User: The target is thioredoxin-dependent peroxiredoxin.

Target sequence: MIASGSQAPSFSLPGTDGNSIGRYDLSEYTEKGTVVLLFYPFDFSPVCTAELCGFRDSEWLTFTPDLDVFGVSTDSAFAHRTFIQQNDLPFPLLSDRDGRVSEQYGVLYEELEGHPNVSKRAVFVIDDDRTVQYAWEADEYTIDPDIDEVHRAVEELASVEV

Starting nanobody sequence: EVQLVESGGGVVQPGRSLRLSCAASGFTISDSWMHWVRQAPGKGLEWIGYISKDGYLFYNPSLKSLVTISRDDSTNTLYLQMNSLRAEDTAIYYCAKEVGKDEEPEDDDAFFYWGKGTLVTVSS

The predicted pose of the binder on its target:
Amino acid sequence: MIASGSQAPSFSLPGTDGNSIGRYDLSEYTEKGTVVLLFYPFDFSPVCTAELCGFRDSEWLTFTPDLDVFGVSTDSAFAHRTFIQQNDLPFPLLSDRDGRVSEQYGVLYEELEGHPNVSKRAVFVIDDDRTVQYAWEADEYTIDPDIDEVHRAVEELASVEV
Amino acid sequence: EVQLVESGGGVVQPGRSLRLSCAASGFTISDSWMHWVRQAPGKGLEWIGYISKDGYLFYNPSLKSLVTISRDDSTNTLYLQMNSLRAEDTAIYYCAKEVGKDEEPEDDDAFFYWGKGTLVTVSS
């Protein structure tokens, strides 16, 4: 896993906001402010659903100015769109199909439960200089991130109360 | 040139089964991520599932118990088996090929090659 203080690798990935499939470039969003990346193994799994719905239900995502949140997995953008629609997720999901971005961040399983190239469960908070300010990786793929800890990392970058 | 031709659609009675085919040409089906997608009248696209190039199957949870995706590498053909068909399964069914990582899209909207679709009408 890349460490806090490292430069976040840039990328351009297919993804979806639940309506259309498009392309998402990290640098466009870091130019605007703080980016949170939520890497996770599988769309529709109970653990991944609980994680992303936990972030969905976190009001500070809505109230924090200049904050963009993206989920990242190796699932197809079609699967992502269905996952967003079924769970009313308020942030885009990005499709790292070959696992290259996950590998650059140091959060790739070469194989998990028989599936090649699966993203680990991890969270990165990236500032407007594309510097990683918070990095977390689950000890086991069934362990969800501490959302309050992520919230605090975001607040330290934002000068405006959540 | 990539071509996808769906077949096997038609009018069926509720409760019956139907198998759709997607004949692929211009590429090897086992080298690609292949999808089935449907569009009911007046509705948006609904993703059914996909088969990875390694043969792993992924399904829309809402449809998982009703459908089975398979492929035959010797005939370069993708299949969708549908069981216990209901009136709400009336739709145009499309197969789709993901654009490969070595095939950069011409624009941001060109992520898939699509077939022309086959109509399934479930009517009593």
């Amino acid at each position: 896993m890349i460490a806090s203080g490292s430069q976040a690798p840039s990328f351009s990935l297919p993804g979806t906001d639940g309506n259309s499939i498009g392309r998402y470039d990290l640098s466009e969003y870091t130019e605007k402010g703080t980016v949170v990346l939520l890497f996770y193994p599988f769309d529709f799994s109970p653990v991944c659903t609980a994680e992303l719905c936990g972030f969905r239900d976190s009001e500070w995502l809505t109230f924090t100015p200049d904050l963009d949140v993206f989920g990242v997995s190796t699932d197809s953008a079609f699967a992502h769109r269905t996952f967003i629609q079924q769970n009313d997720l308020p942030f885009p999901l990005l499709s790292d199909r070959d696992g290259r971005v996950s590998e650059q961040y140091g959060v790739l399983y070469e194989e998990l439960e028989g599936h090649p190239n699966v993203s680990k469960r991890a969270v990165f908070v990236i500032d407007d200089d594309r510097t990683v300010q918070y990095a977390w990786e689950a000890d086991e793929y069934t362990i969800d991130p501490d959302i309050d800890e992520v919230h605090r990392a975001v607040e330290e970058l934002a000068s405006v109360e959540v | 040139e990539v071509q996808l031709v769906e077949s096997g659609g038609g009018v069926v009675q509720p409760g019956r089964s139907l198998r759709l085919s997607c004949a692929a040409s211009g590429f090897t089906i086992s080298d690609s991520w292949m999808h089935w997608v449907r569009q009911a009248p007046g509705k948006g696209l609904e993703w059914i599932g996909y088969i990875s190039k390694d043969g792993y199957l992924f399904y829309n949870p809402s449809l998982k118990s009703l459908v089975t995706i398979s492929r035959d590498d010797s005939t370069n053909t993708l299949y969708l088996q549908m069981n216990s068909l209901r009136a709400e399964d009336t739709a145009i069914y499309y197969c789709a090929k993901e654009v490969g990582k070595d095939e950069e899209p011409e624009d941001d909207d060109a992520f898939f090659y699509w077939g022309k679709g086959t109509l399934v009408t479930v009517s009593s």

Model: All structures and binding outcomes here are computed predictions, not assay measurements.

User: What does Y59W do to the nanobody?

Model: It is predicted to weaken binding, so the starting design remains the reference, the best so far. Tyr59 in CDR2 only grazes the target's Phe44, yet the tryptophan mutant cannot be placed reliably. So faint a contact does not explain the loss.

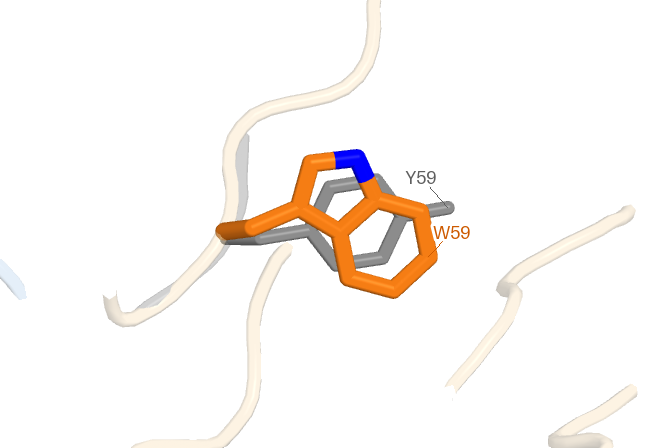
Y59W, with no target residue near enough to draw; close-ups show old side chains in gray, new ones in orange and target residues in blue. Each close-up shows one of several predicted models, with close polar atoms joined by dashes; the text follows the consensus of the predictions, so the two can differ.

User: What about F112Q?

Model: Predicted affinity decreases, and Phe112 stays. This CDR3 ring lies against the target's Ile21 and Phe78, while glutamine yields no dependable model of the complex. A polar amide is probably a poor partner for that hydrophobic patch.

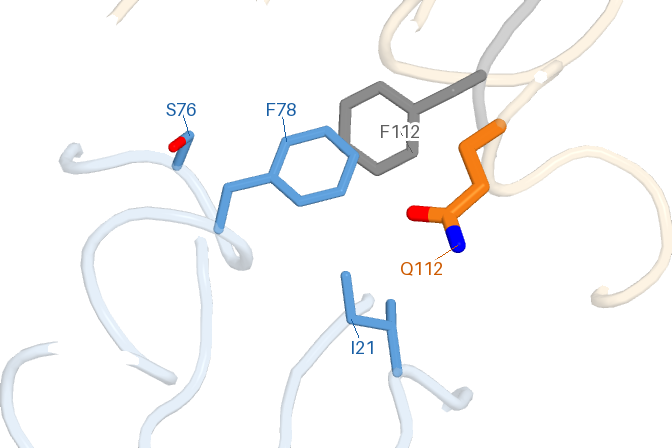
F112Q beside target residues Ile21, Ser76 and Phe78.

User: And D108E, also in CDR3?

Model: Predicted binding is improved, making this mutant the reference. Asp108 only brushes the target's Arg23, whereas glutamate rests against Ser20 and Ile21. The charge is the same, so the extra reach may be what helps, although the binder's Phe111 loses contact with target Arg23.

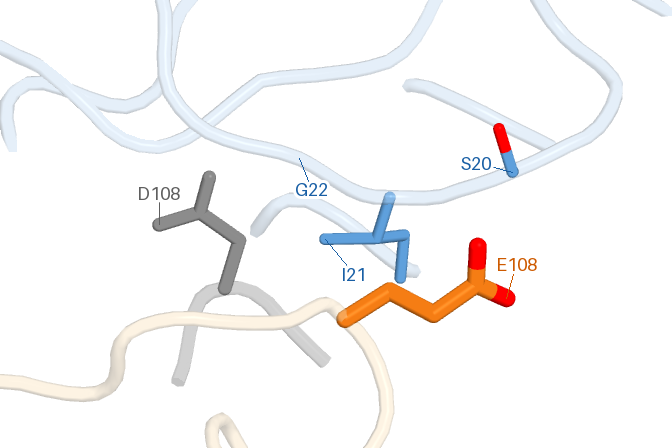
D108E near target Ser20, Ile21 and Gly22, with the old binder overlaid on the new pose.

User: How does K101Y fare?

Model: Predicted binding is essentially unchanged, so the reference keeps lysine. Lys101 in CDR3 sits near the target's Arg100, another positive charge. Tyrosine removes that pairing and contacts target Asp98 and Arg100, but this plausible chemistry brings no clear benefit here.

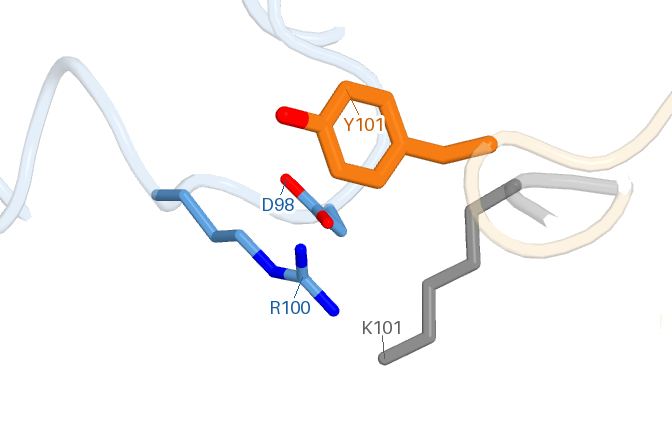
K101Y with target Asp98 and Arg100.

User: What happens with Y56H?

Model: The replacement is predicted to impair binding and is dropped. Tyr56 in CDR2 hydrogen-bonds to the backbone of target Gly114 and lies along Gly114, His115 and Pro116. Histidine leaves the binding mode uncertain, perhaps because its smaller ring cannot span this loop.

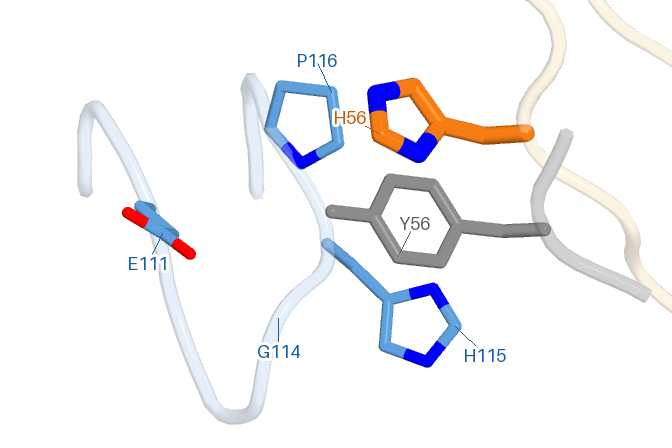
Y56H beside target Glu111, Gly114, His115 and Pro116.

User: And F58K, in the same CDR?

Model: Predicted affinity increases greatly, and this becomes the reference. Phe58 leans on the target's Phe44. Lysine keeps that contact and adds a salt bridge to target Asp75, so its hydrocarbon stem and charged tip seem to suit an aromatic ring beside an acid. Elsewhere, the binder's Tyr50 gains a hydrogen bond to Asp75, while its Trp33 and Glu98 settle against target Ser76 and Arg97, respectively.

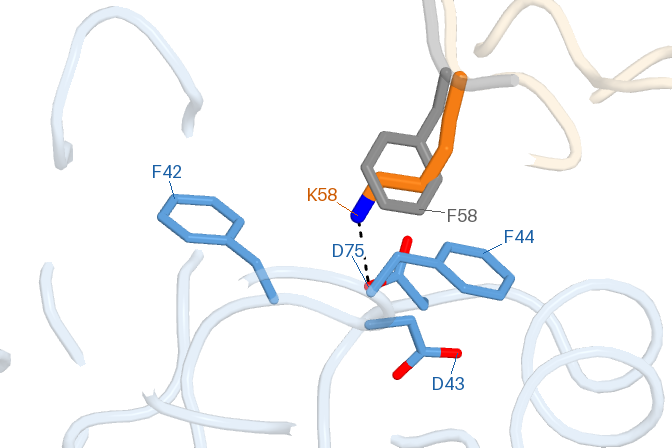
F58K among target Phe42, Asp43, Phe44 and Asp75.

User: What does W33Q do in CDR1?

Model: It is predicted to weaken binding sharply, so Trp33 stays. The indole covers the target's Ser76 and Arg97, and with glutamine no convincing complex emerges. A broad ring probably offers the arginine a surface that a small amide cannot.

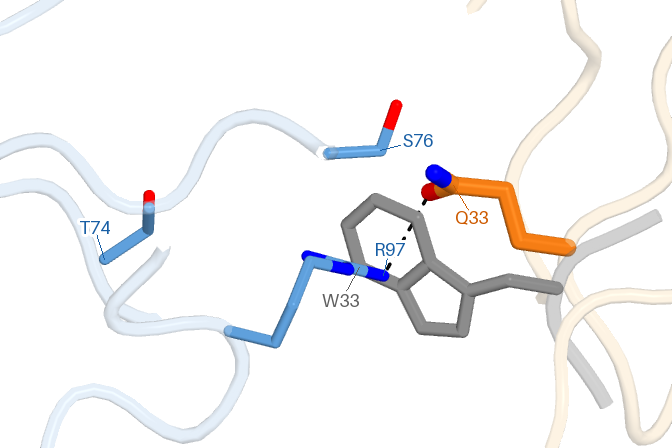
W33Q with target Thr74, Ser76 and Arg97.

User: How about Y59L?

Model: Predicted affinity stays about level, and the reference stands. Leucine gives up the tyrosine's glancing contact with target Phe44, while the binder's Lys101 picks up target Asp98. Position 59 apparently contributes little directly, so tryptophan's problem may be bulk.

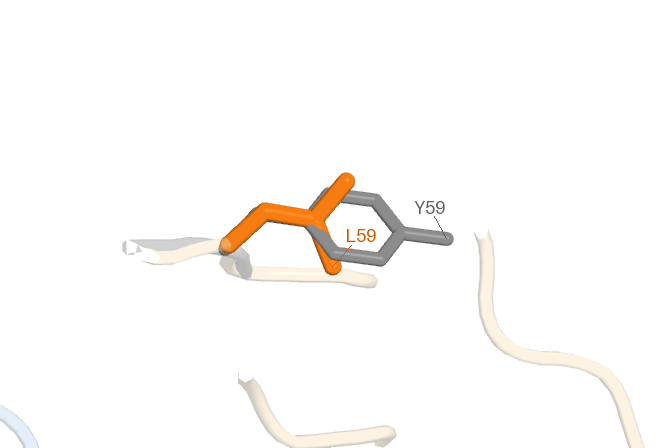
Y59L, with no target residue close enough to show.

User: What if E108D and F112Y come together?

Model: Predicted binding is greatly reduced, and neither is kept. Glu108 only skims target Ile21 in this reference, whereas aspartate contacts Ile21 and Gly22. Tyr112 retains target Ile21 and Phe78 and adds a hydrogen bond to the Ala77 backbone. However, the binder's Trp33 and Tyr50 lose target Ser76, and its Asp54 loses Pro116. The local gains may shift the whole binder, but neither replacement can be singled out.

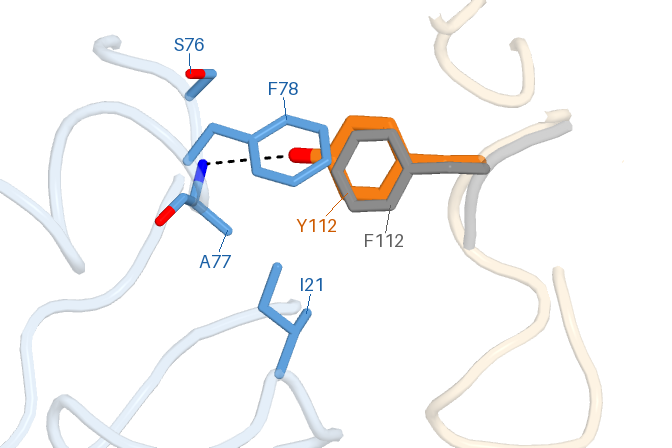
F112Y with target Ile21, Ser76, Ala77 and Phe78.

User: And W33Q with H35F?

Model: The pair is predicted to impair binding severely, leaving the reference as it is. His35 in CDR1 hydrogen-bonds to target Ser76 and touches Phe78, while Trp33 covers target Ser76 and Arg97. The mutant has no trustworthy placement. W33Q alone already does great harm, so the effect of H35F is unclear.

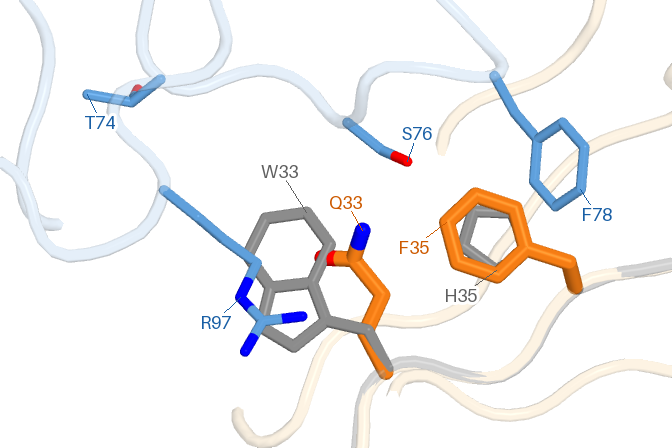
W33Q and H35F, overlaid on the earlier pose, with target Thr74, Ser76, Phe78 and Arg97.

User: What about H35M with K58F?

Model: Predicted affinity decreases steeply, so both are discarded. The complex is too uncertain to show new contacts. Methionine presumably forfeits histidine's hydrogen bond to target Ser76, and phenylalanine cannot form lysine's salt bridge with target Asp75. Both losses could contribute.

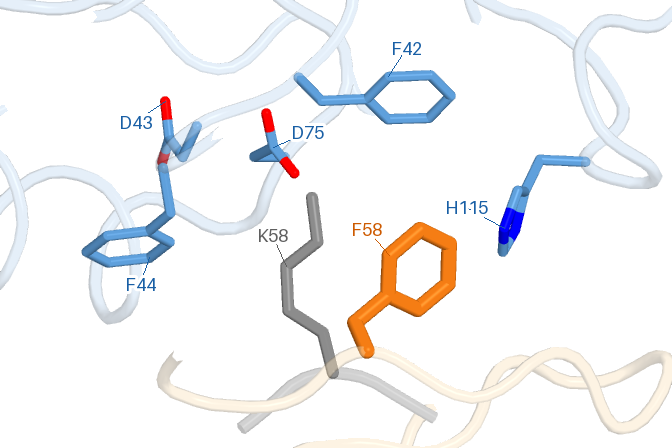
K58F near target Asp43, Phe44, Asp75 and His115.

User: How do V99F and K101Y fare together?

Model: They are predicted to strengthen binding, and both enter the reference. Val99 in CDR3 hardly reaches target Arg97, whereas Phe99 hydrogen-bonds to it through its own backbone. Tyr101 removes the positive charge near target Arg100 and rests against Leu13, Asp98 and Arg100. K101Y alone is neutral in an earlier reference, which suggests that Phe99 matters, alone or with the tyrosine, perhaps by repositioning the loop.

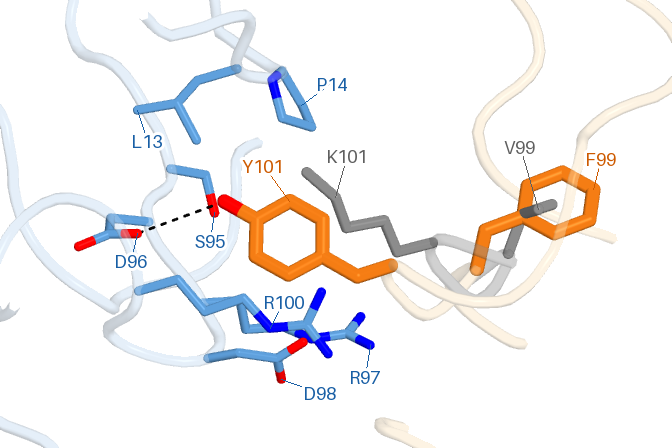
V99F and K101Y with target residues including Leu13, Arg97, Asp98 and Arg100.

User: What does K58Y do?

Model: Predicted binding is much reduced, so Lys58 stays. Here lysine contacts target Phe44, forms the Asp75 salt bridge and hydrogen-bonds to the Asp43 backbone. Tyrosine instead touches and hydrogen-bonds to target His115, and the binder's Tyr50 loses its bond to Asp75. This site seems to prefer a positive charge to an aromatic ring.

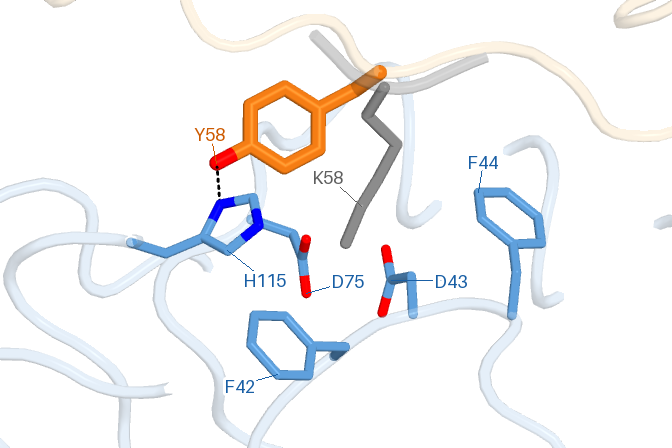
K58Y near target Asp43, Phe44, Asp75 and His115.

User: And W33Y with F112Y?

Model: This mutant is predicted to weaken binding markedly and is set aside. Tyr33 keeps target Arg97 but loses Ser76, and Tyr112 has no lasting hold on target Ile21 or Phe78. The binder's Tyr50 and Asp54 also lose contacts, although its Asn60 gains target Thr82. Even conservative aromatic swaps seem to unsettle the interface, though their separate effects are unknown.

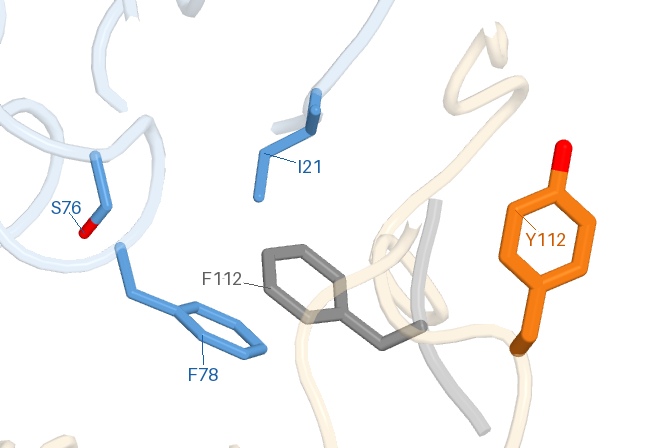
F112Y beside target Ile21, Ser76 and Phe78.

User: What happens with Y50S in CDR2?

Model: Predicted binding is about the same, and the reference keeps Tyr50. Serine loses the hydrogen bond to target Asp75 and most contact with Ser76, and the binder's Trp33, Asp54 and Lys58 also shed interactions. New hydrogen bonds may compensate: Tyr101 to target Arg100, and the backbones of Leu45 and Glu108 to target Arg81 and Arg23, respectively.

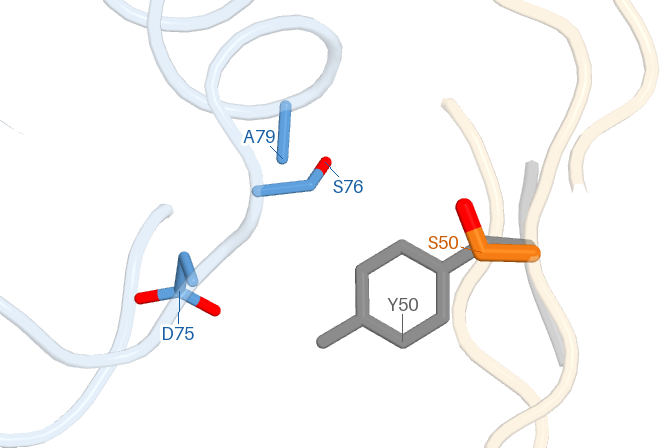
Y50S with target Asp75, Ser76 and Ala79.

User: And H35M alone?

Model: Predicted affinity decreases sharply, so His35 stays. Methionine still touches target Phe78 but lacks the hydrogen bond to Ser76. The binder's Trp33 and Lys58 also lose packing against target Ser76 and Asp75, respectively. Its framework Leu45 gains contacts with target Phe78 and Arg81, but these apparently cannot replace histidine's polar anchor.

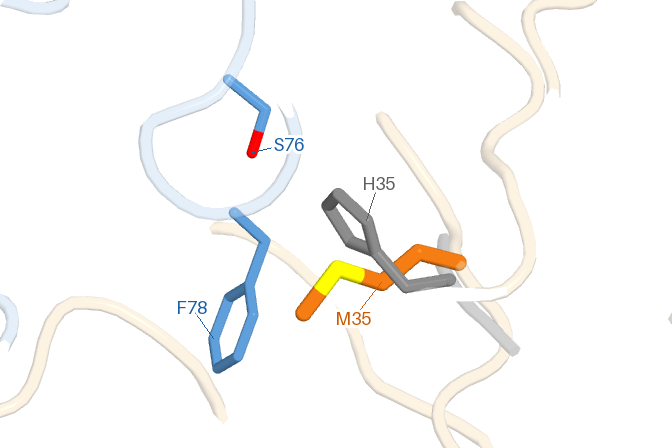
H35M beside target Ser76 and Phe78.

User: Which design is best overall?

Model: The one carrying F58K, V99F, K101Y and D108E. Its predicted binding is greatly improved over the start, with moderate confidence in the modelled interface.

Final sequence: EVQLVESGGGVVQPGRSLRLSCAASGFTISDSWMHWVRQAPGKGLEWIGYISKDGYLKYNPSLKSLVTISRDDSTNTLYLQMNSLRAEDTAIYYCAKEFGYDEEPEDEDAFFYWGKGTLVTVSS

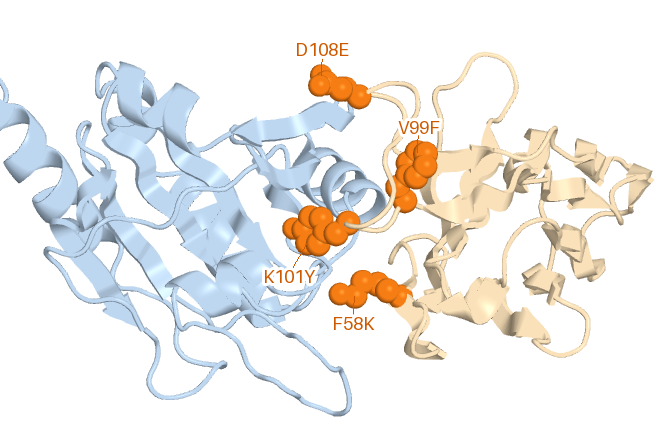
The final complex, with the target in pale blue, the binder in pale orange and the changed side chains as orange spheres.

User: What does this target want from a binder?

Model: The predictions most clearly favor lysine at binder position 58, lying against target Phe44 and pairing with Asp75. They also favor a broad ring at 33 over target Ser76 and Arg97, a hydrogen-bonding histidine at 35 for Ser76, tyrosine at 56 along the target's Gly114 loop, and a nonpolar phenylalanine at 112 against target Ile21 and Phe78. Smaller gains come from glutamate at 108, although its contacts do not persist, and from Phe99 with Tyr101. The framework's Val37, Trp47 and Trp114 also surround target Phe78, but no mutant probes them.

Leucine at 59 and serine at 50 are tolerated. The predictions argue against aromatics at 58, glutamine at 33 or 112, methionine at 35, histidine at 56, tryptophan at 59 and both combinations containing F112Y. A new local contact is no assurance of better predicted binding when the existing hold around target Asp75 and Ser76 loosens.